Q: The target is glutathione S-transferase DHAR2 from Brassicaceae: MALDICVKVAVGAPDVLGDCPFSQRVLLTLEEKKLPYKTHLINVSDKPQWFLDISPEGKVPVVKLDGKWVADSDVIVGLLEEKYPEPSLKTPPEFASVGSKIFGAFVTFLKSKDANDGSEKALVDELEALENHLKTHSGPFVAGEKITAVDLSLAPKLYHLEVALGHYKNWSVPESLTSVRNYAKALFSRESFENTKAKKEIVVAGWESKVNA

The starting nanobody is: QVQLVESGGGLVQAGGSLRLSCAVSGRDLSLLIIGWFRQAPGKEREFVAGILWLIDKTYVADSAKGRFTISRDNAKNSVYLQMDSLKPEDTALYYCAAMDLVVAGDYSKESAYDYWGQGTQVTVSS

This is the structural model for those sequences.
């Protein structure tokens, strides 16, 4: 039985998967566990009533599990691991927070209109923390040789960081952070990532209103 | 989910000071702007001050500049609004609210904020 998931539709393209990084996180989890799923594409700027009936807060992603629609990507990923424990994507607790501040620092810098507000440094500091973790631990992933939930949370965020900062700030991850760069490449080259990513122009379009707000 | 609990409201004389507190819980604050809004009787709710948690960047409405200061306490997951040189027109119900950085929106508009506290009353007597 295929799992039903509601995710964002691409801006301006009603039949194309959108750029929501939290939706992609859930899709990556489904792909890596090889769970069959069906996507329902939601126009978040003009939400249909049937969607509001199952998600009163109007947020994506939502997944139908055991007859109930569940929101929040943290909650959804946890329930998927509990219900479908094989293959395990469980991140050891000591690694669960690795890189956890990168997305906030990225969005802060992306939306910054003041070159001297410290937002770039805040992002670089968080990327350096990830660099140091990857250098001091064996394996290509945060917890070692096998991909886990923390990597699937980070992958869409690093993709958005690369695409959006490249476009809006002419900025890229410092070349000295070679472990972070290689880590991102490894994540982006996975079949699960290729099957779930939005095209770069969709990511750029998705950030446009947030950057200009 | 984000929970916000305000405290510190009360009655104060014009020219006096008051410090409001907002305890924030439920998720990582690094993705949030925390804002203070106020609503006087018969008026629309208006932006007072906000703080971008991650980099400690602050925003203060023109009506409050030079008088109100917003700050955070990382250890307590709390945001403070220090209100000095209070005027009778500052009398209002003050709300703490949270905006997710990943939404499109203006930090000075209440429509950008998805999470709200119950409010705390500030009354400034002449």
């Amino acid at each position: 039985m295929a799992l039903d998931i509601c995710v964002k539709v691409a801006v301006g393209a009603p039949d194309v998967l959108g750029d929501c990084p939290f939706s992609q996180r859930v899709l990556l989890t489904l792909e890596e566990k090889k769970l069959p799923y069906k996507t329902h594409l939601i126009n978040v700027s003009d939400k249909p009533q049937w969607f509001l009936d199952i998600s009163p807060e109007g947020k994506v992603p939502v997944v139908k599990l055991d007859g109930k629609w569940v929101a929040d990507s943290d909650v959804i990923v946890g329930l998927l691991e509990e219900k479908y424990p094989e293959p395990s994507l469980k991140t050891p607790p000591e690694f669960a927070s690795v890189g956890s501040k990168i997305f906030g620092a990225f969005v802060t810098f992306l939306k910054s209109k003041d070159a001297n507000d410290g937002s770039e440094k805040a992002l670089v500091d968080e990327l350096e923390a990830l660099e140091n973790h990857l250098k001091t631990h064996s394996g290509p992933f945060v917890a070692g040789e096998k991909i886990t939930a923390v990597d699937l949370s980070l992958a869409p965020k690093l993709y958005h960081l690369e695409v959006a900062l490249g476009h809006y700030k002419n900025w890229s991850v410092p070349e000295s952070l070679t472990s972070v760069r290689n880590y991102a490449k490894a994540l982006f080259s996975r079949e699960s990532f290729e099957n779930t990513k939005a095209k770069k122009e969709i990511v750029v379009a998705g950030w446009e209103s947030k950057v200009n707000a | 989910q984000v929970q916000l609990v305000e405290s510190g409201g009360g009655l104060v004389q014009a020219g006096g000071s008051l410090r409001l507190s907002c305890a924030v819980s439920g998720r990582d604050l690094s993705l949030l702007i925390i804002g203070w809004f106020r609503q006087a009787p018969g008026k629309e709710r208006e932006f007072v001050a906000g703080i971008l948690w991650l980099i400690d960047k602050t925003y203060v409405a023109d009506s409050a500049k030079g008088r109100f200061t917003i700050s955070r306490d990382n250890a307590k997951n709390s945001v403070y609004l220090q209100m000095d040189s209070l005027k009778p027109e500052d009398t209002a119900l003050y709300y703490c609210a949270a905006m997710d950085l990943v939404v499109a929106g203006d930090y000075s508009k209440e429509s950008a904020y998805d999470y709200w506290g119950q409010g705390t009353q500030v009354t400034v007597s002449s």

A: All structures and outcomes here are computed predictions, not laboratory measurements.

Q: Numbering each chain sequentially, what do the binder mutations S30→M and V102→Q do?

A: S30, in CDR1, grazes target K101 and G104. V102, in CDR3, rests against target F103 and V107 and makes a backbone hydrogen bond to K210. The pair is a predicted loss against the start. No reliable pose emerges, and neither mutation can be singled out.

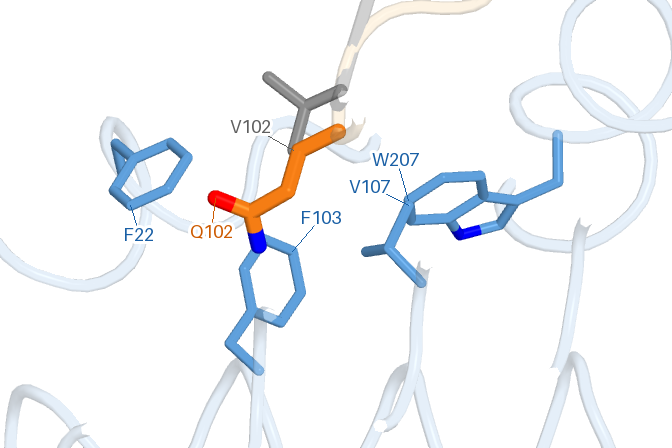
V102→Q is overlaid on the earlier pose near target F22, F103, V107 and W207, with the old side chain gray, the new orange and target residues blue. The close-ups each come from a single predicted structure, whose polar contacts are dashed; the text counts only contacts that most of the models share.

Q: What about V102→Y alone?

A: Replacing that same valine brings a large predicted gain, making this the best design so far. Y102 keeps target F103 and lies against P21, F22, W207 and K210. Binder L31 picks up target V107, though backbone hydrogen bonds from binder positions 102 and 103 disappear. The bigger ring probably fills this aromatic-rich patch better than valine does.

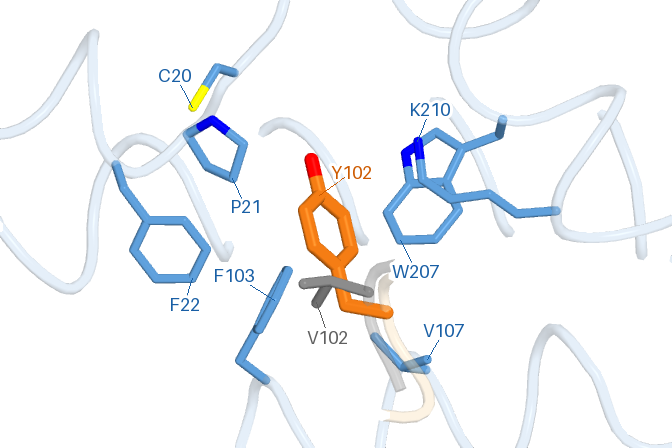
V102→Y is shown with target C20, P21, F22, F103, V107, W207 and K210.

Q: How do S30→P and L101→H fare on that design?

A: S30 touches target K101, while L101, in CDR3, touches target T108 and hydrogen-bonds through its backbone to K111. This variant underperforms badly in silico, with no dependable placement. Proline may strain CDR1, or histidine may suit the site less than leucine.

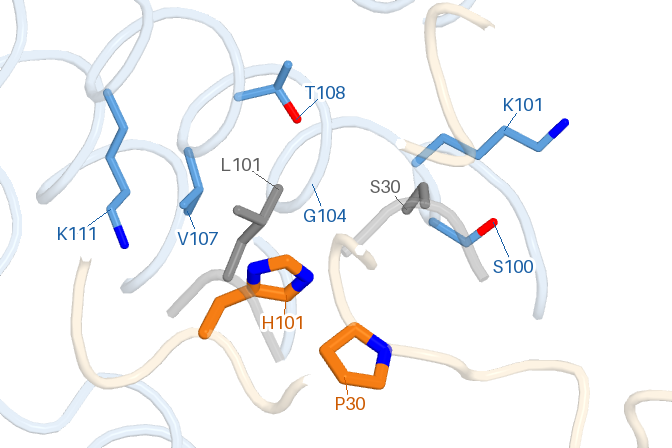
L101→H and S30→P are overlaid on the earlier pose near target K101, G104, T108 and K111.

Q: And L101→V by itself?

A: Shortening the leucine beside target T108 gives a predicted loss. Valine keeps the K111 bond but shifts to target V107, and binder L31 loses target F103, G104 and V107. Binder V103 gains a backbone bond to K111, and binder D114 a salt bridge to target K59, apparently too little to repay the lost packing.

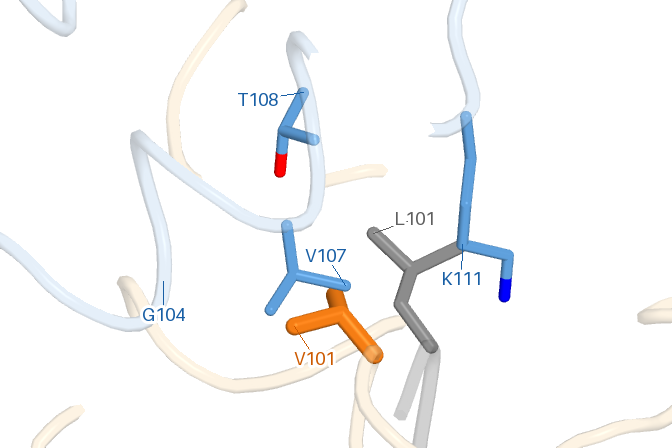
L101→V is shown with target G104, V107, T108 and K111.

Q: What happens with I33→L?

A: I33, in CDR1, has no consistent contact with the target. The variant outperforms the best design so far in silico, so L33 is kept alongside Y102. Leucine makes no steady contact either, but binder R27 now lies against target D74 and forms a salt bridge with it. The effect may be indirect, through the loop's shape.

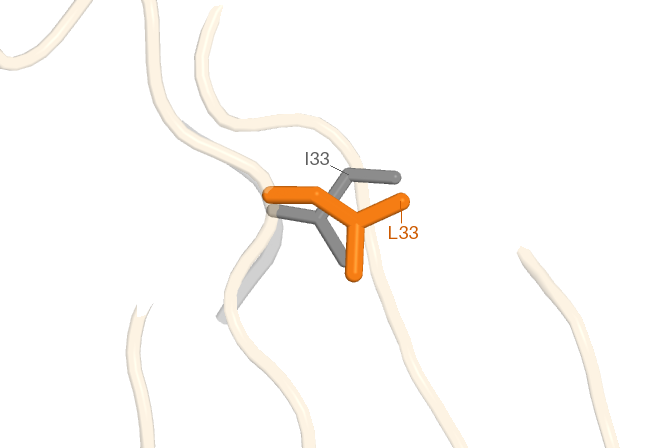
I33→L is shown with no target residue close enough to draw.

Q: What about I55→V with L101→V?

A: I55, in CDR2, sits against target T108, D117 and S119, and L101 has its backbone bond to target K111. The predicted loss is large. V55 only skims its patch, while V101 meets target V107 and binder L31 loses it. Binder L54 adds target G104. Both shorter side chains may fit less snugly.

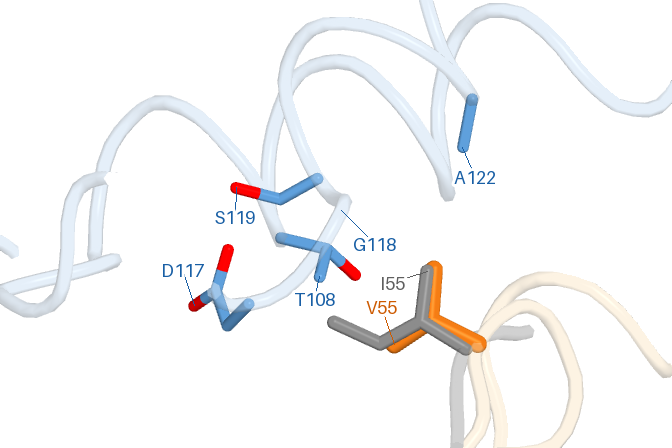
I55→V is shown with target T108, D117, G118, S119 and A122.

Q: And L101→V with D114→E?

A: L101 bonds to target K111, and binder D114, in CDR3, just brushes target K59. In silico, the combination underperforms by a wide margin. The backbone bond survives and E114 forms a salt bridge with K59, but binder R27 loses its packing against target D74. Valine may contribute, given its earlier loss alone.

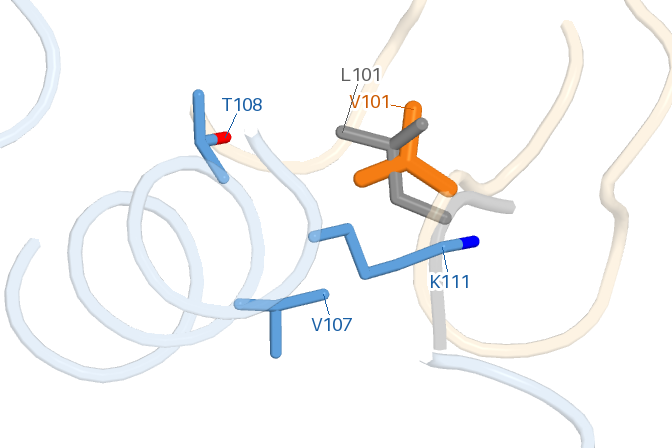
L101→V is shown with target V107, T108 and K111.

Q: How does I55→P do?

A: Exchanging the isoleucine that touches target T108, D117 and S119 leads to a predicted loss. Proline trades D117 for G118. Binder L54 leaves target A105 for K101 and gains a backbone bond to T108, suggesting that the rigid proline rearranges CDR2 unfavorably.

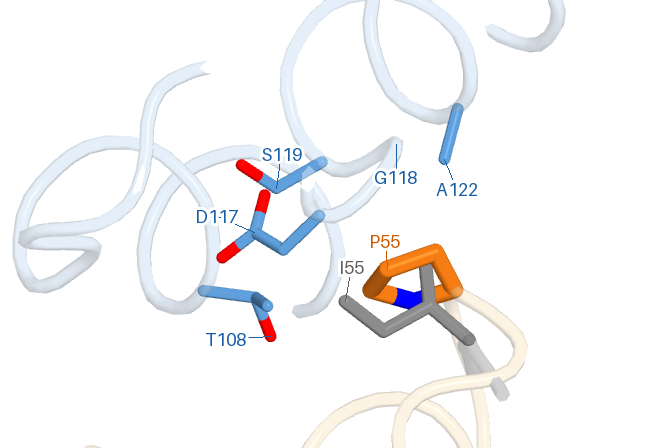
I55→P is shown with target T108, D117, G118, S119 and A122.

Q: What do R27→L and L31→V do in CDR1?

A: R27 pairs with target D74, and L31 covers target F103, G104 and V107. A large predicted loss follows. L27 has no lasting contact, and V31 no longer reaches V107. Losing the salt bridge is a plausible cause, though this variant does not isolate it.

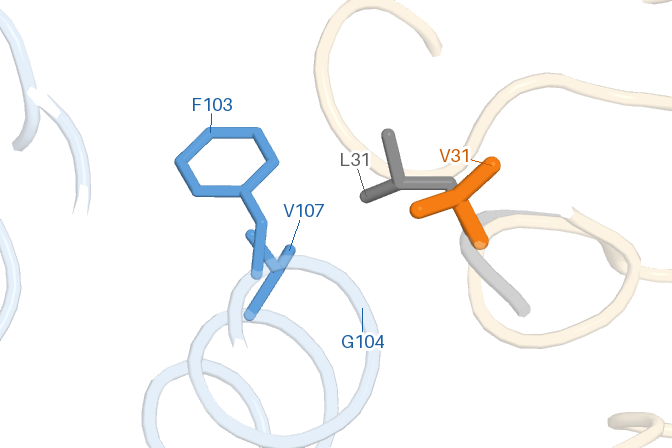
L31→V is shown with target F103, G104 and V107.

Q: What about L52→D?

A: L52, in CDR2, lightly touches target T108. The variant underperforms severely in silico and has no trustworthy pose. A charged carboxylate may be costly to bury here, particularly with acidic target D117 in the area.

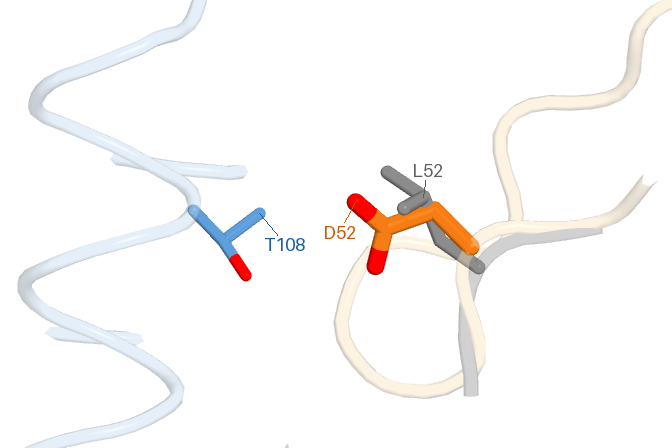
L52→D is overlaid on the earlier pose beside target T108.

Q: And L54→F with L101→P?

A: L54, in CDR2, nestles against target A105 and A122, while L101 bonds to target K111. This is a large predicted loss, and the binder's placement is uncertain. Phenylalanine might crowd the alanines, or proline might distort the backbone that meets K111.

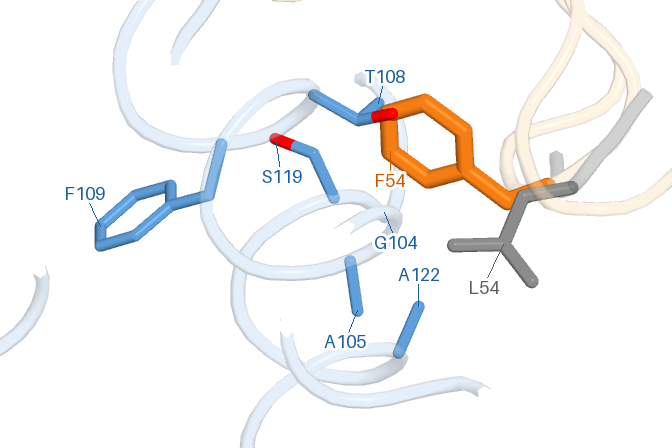
L54→F is overlaid on the earlier pose near target A105, T108, F109 and A122.

Q: How do D28→A and I55→T fare?

A: D28, in CDR1, lies near the like-charged target D74, and I55 contacts target T108, D117 and S119. Together the mutations produce a large predicted loss, without a reliable pose. Any relief of repulsion seems outweighed, perhaps by the smaller, more polar residue at 55.

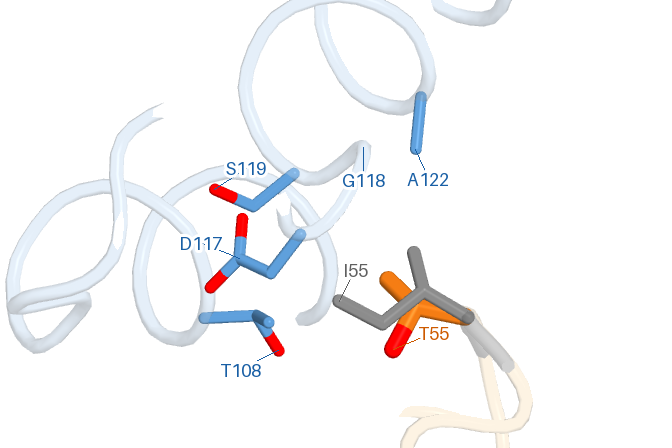
I55→T is shown with target T108, D117, G118, S119 and A122.

Q: What happens with L31→G and L52→Y?

A: L31 lies over target F103, G104 and V107, while L52 only grazes T108. This variant outperforms the best design so far in silico, and both mutations carry forward. G31 retains just a light touch on G104, whereas Y52 settles against T108. Tyrosine's reach may help, or glycine may relax CDR1, but the credit cannot be divided.

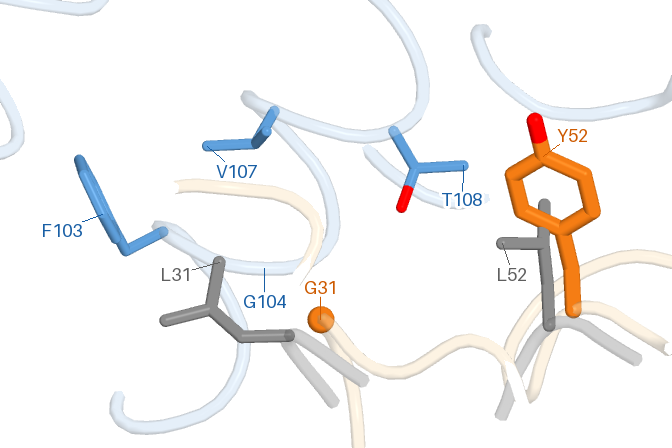
L31→G and L52→Y are shown with target F103, G104, V107 and T108.

Q: What does I55→K do on that design?

A: I55 still touches target T108, D117 and S119. The result is a large predicted loss. Lysine keeps those neighbors and forms a salt bridge to D117, but binder K57 loses its own bridge there and Y52 leaves T108. New backbone bonds, from binder S30 to T108 and binder D56 to D117, do not rescue it. The two lysines may compete for one partner.

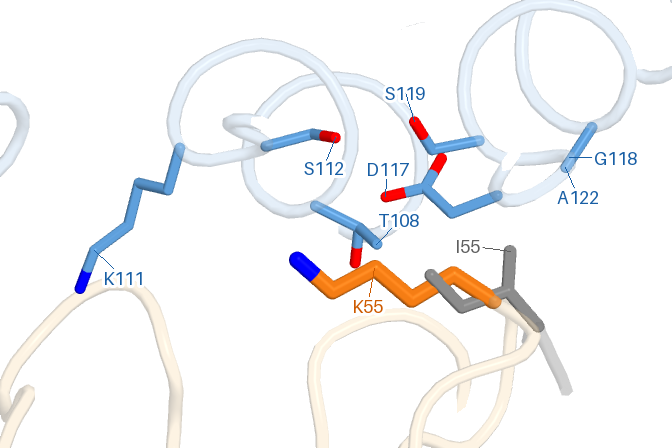
I55→K is shown with target T108, K111, S112, D117 and S119.

Q: And L101→V with G31 and Y52 present?

A: Here L101 touches target T108 and bonds to K111. The variant underperforms heavily in silico. Valine again keeps the bond and swaps T108 for V107, which suggests that leucine's longer reach matters beyond the backbone interaction.

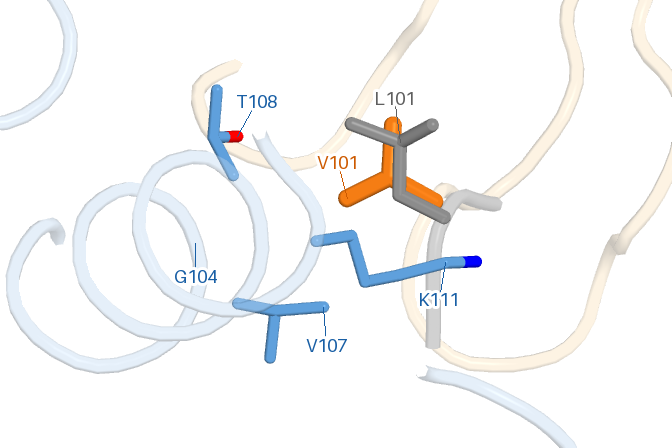
L101→V is shown with target G104, V107, T108 and K111.

Q: What about I55→V with D106→S?

A: I55 rests on target T108, D117 and S119, while D106, in CDR3, has no stable target contact. The predicted loss is large, and no clear pose is available to explain it. Valine at 55 is a suspect, but it never appears alone.

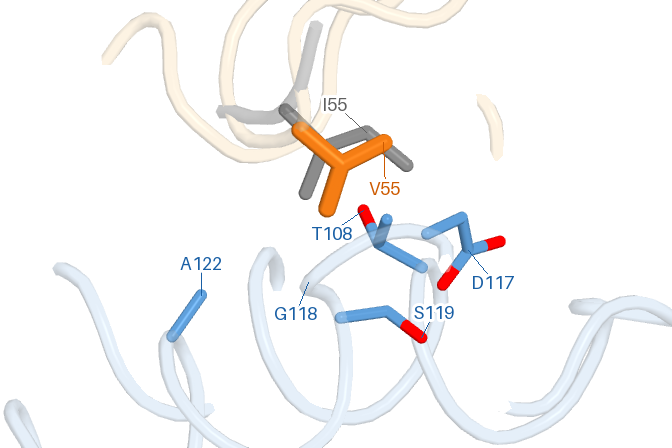
I55→V is overlaid on the earlier pose near target T108, D117 and S119.

Q: Which design is best overall?

A: The one carrying L31→G, I33→L, L52→Y and V102→Y, a large predicted gain over the start with a confidently modelled interface. Its sequence is: QVQLVESGGGLVQAGGSLRLSCAVSGRDLSGLLIGWFRQAPGKEREFVAGIYWLIDKTYVADSAKGRFTISRDNAKNSVYLQMDSLKPEDTALYYCAAMDLYVAGDYSKESAYDYWGQGTQVTVSS

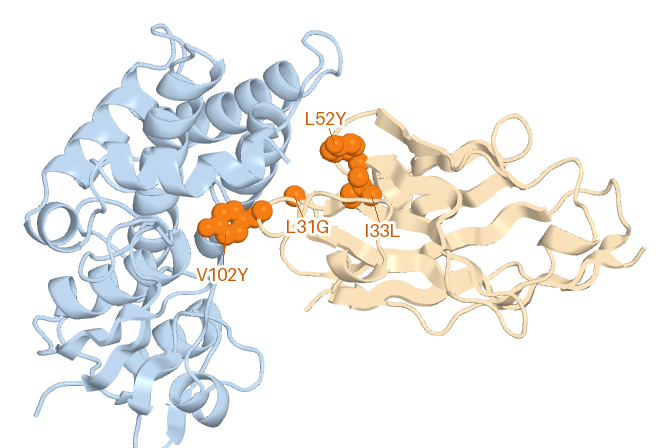
The final complex is shown with the target pale blue, the binder pale orange and side chains that differ from the start as orange spheres.

Q: What does this target want from a binder?

A: Most clearly, the predictions favor tyrosine at binder position 102, against target P21, F22, F103, W207 and K210. Around target T108 they favor sizable nonpolar or aromatic side chains: binder I55, L101 and Y52, the last supported only together with G31. Nearby, binder L54 covers target A105, and the backbones of binder L101 and A104 bond to target K111. Two salt bridges flank this core: binder K57 with target D117, and binder R27 with target D74, which appears with leucine at binder position 33.

The predictions disfavor shortening binder L101 to valine, placing aspartate at 52, and putting proline or lysine at 55. They also favor preserving existing packing over adding a salt bridge that disturbs it.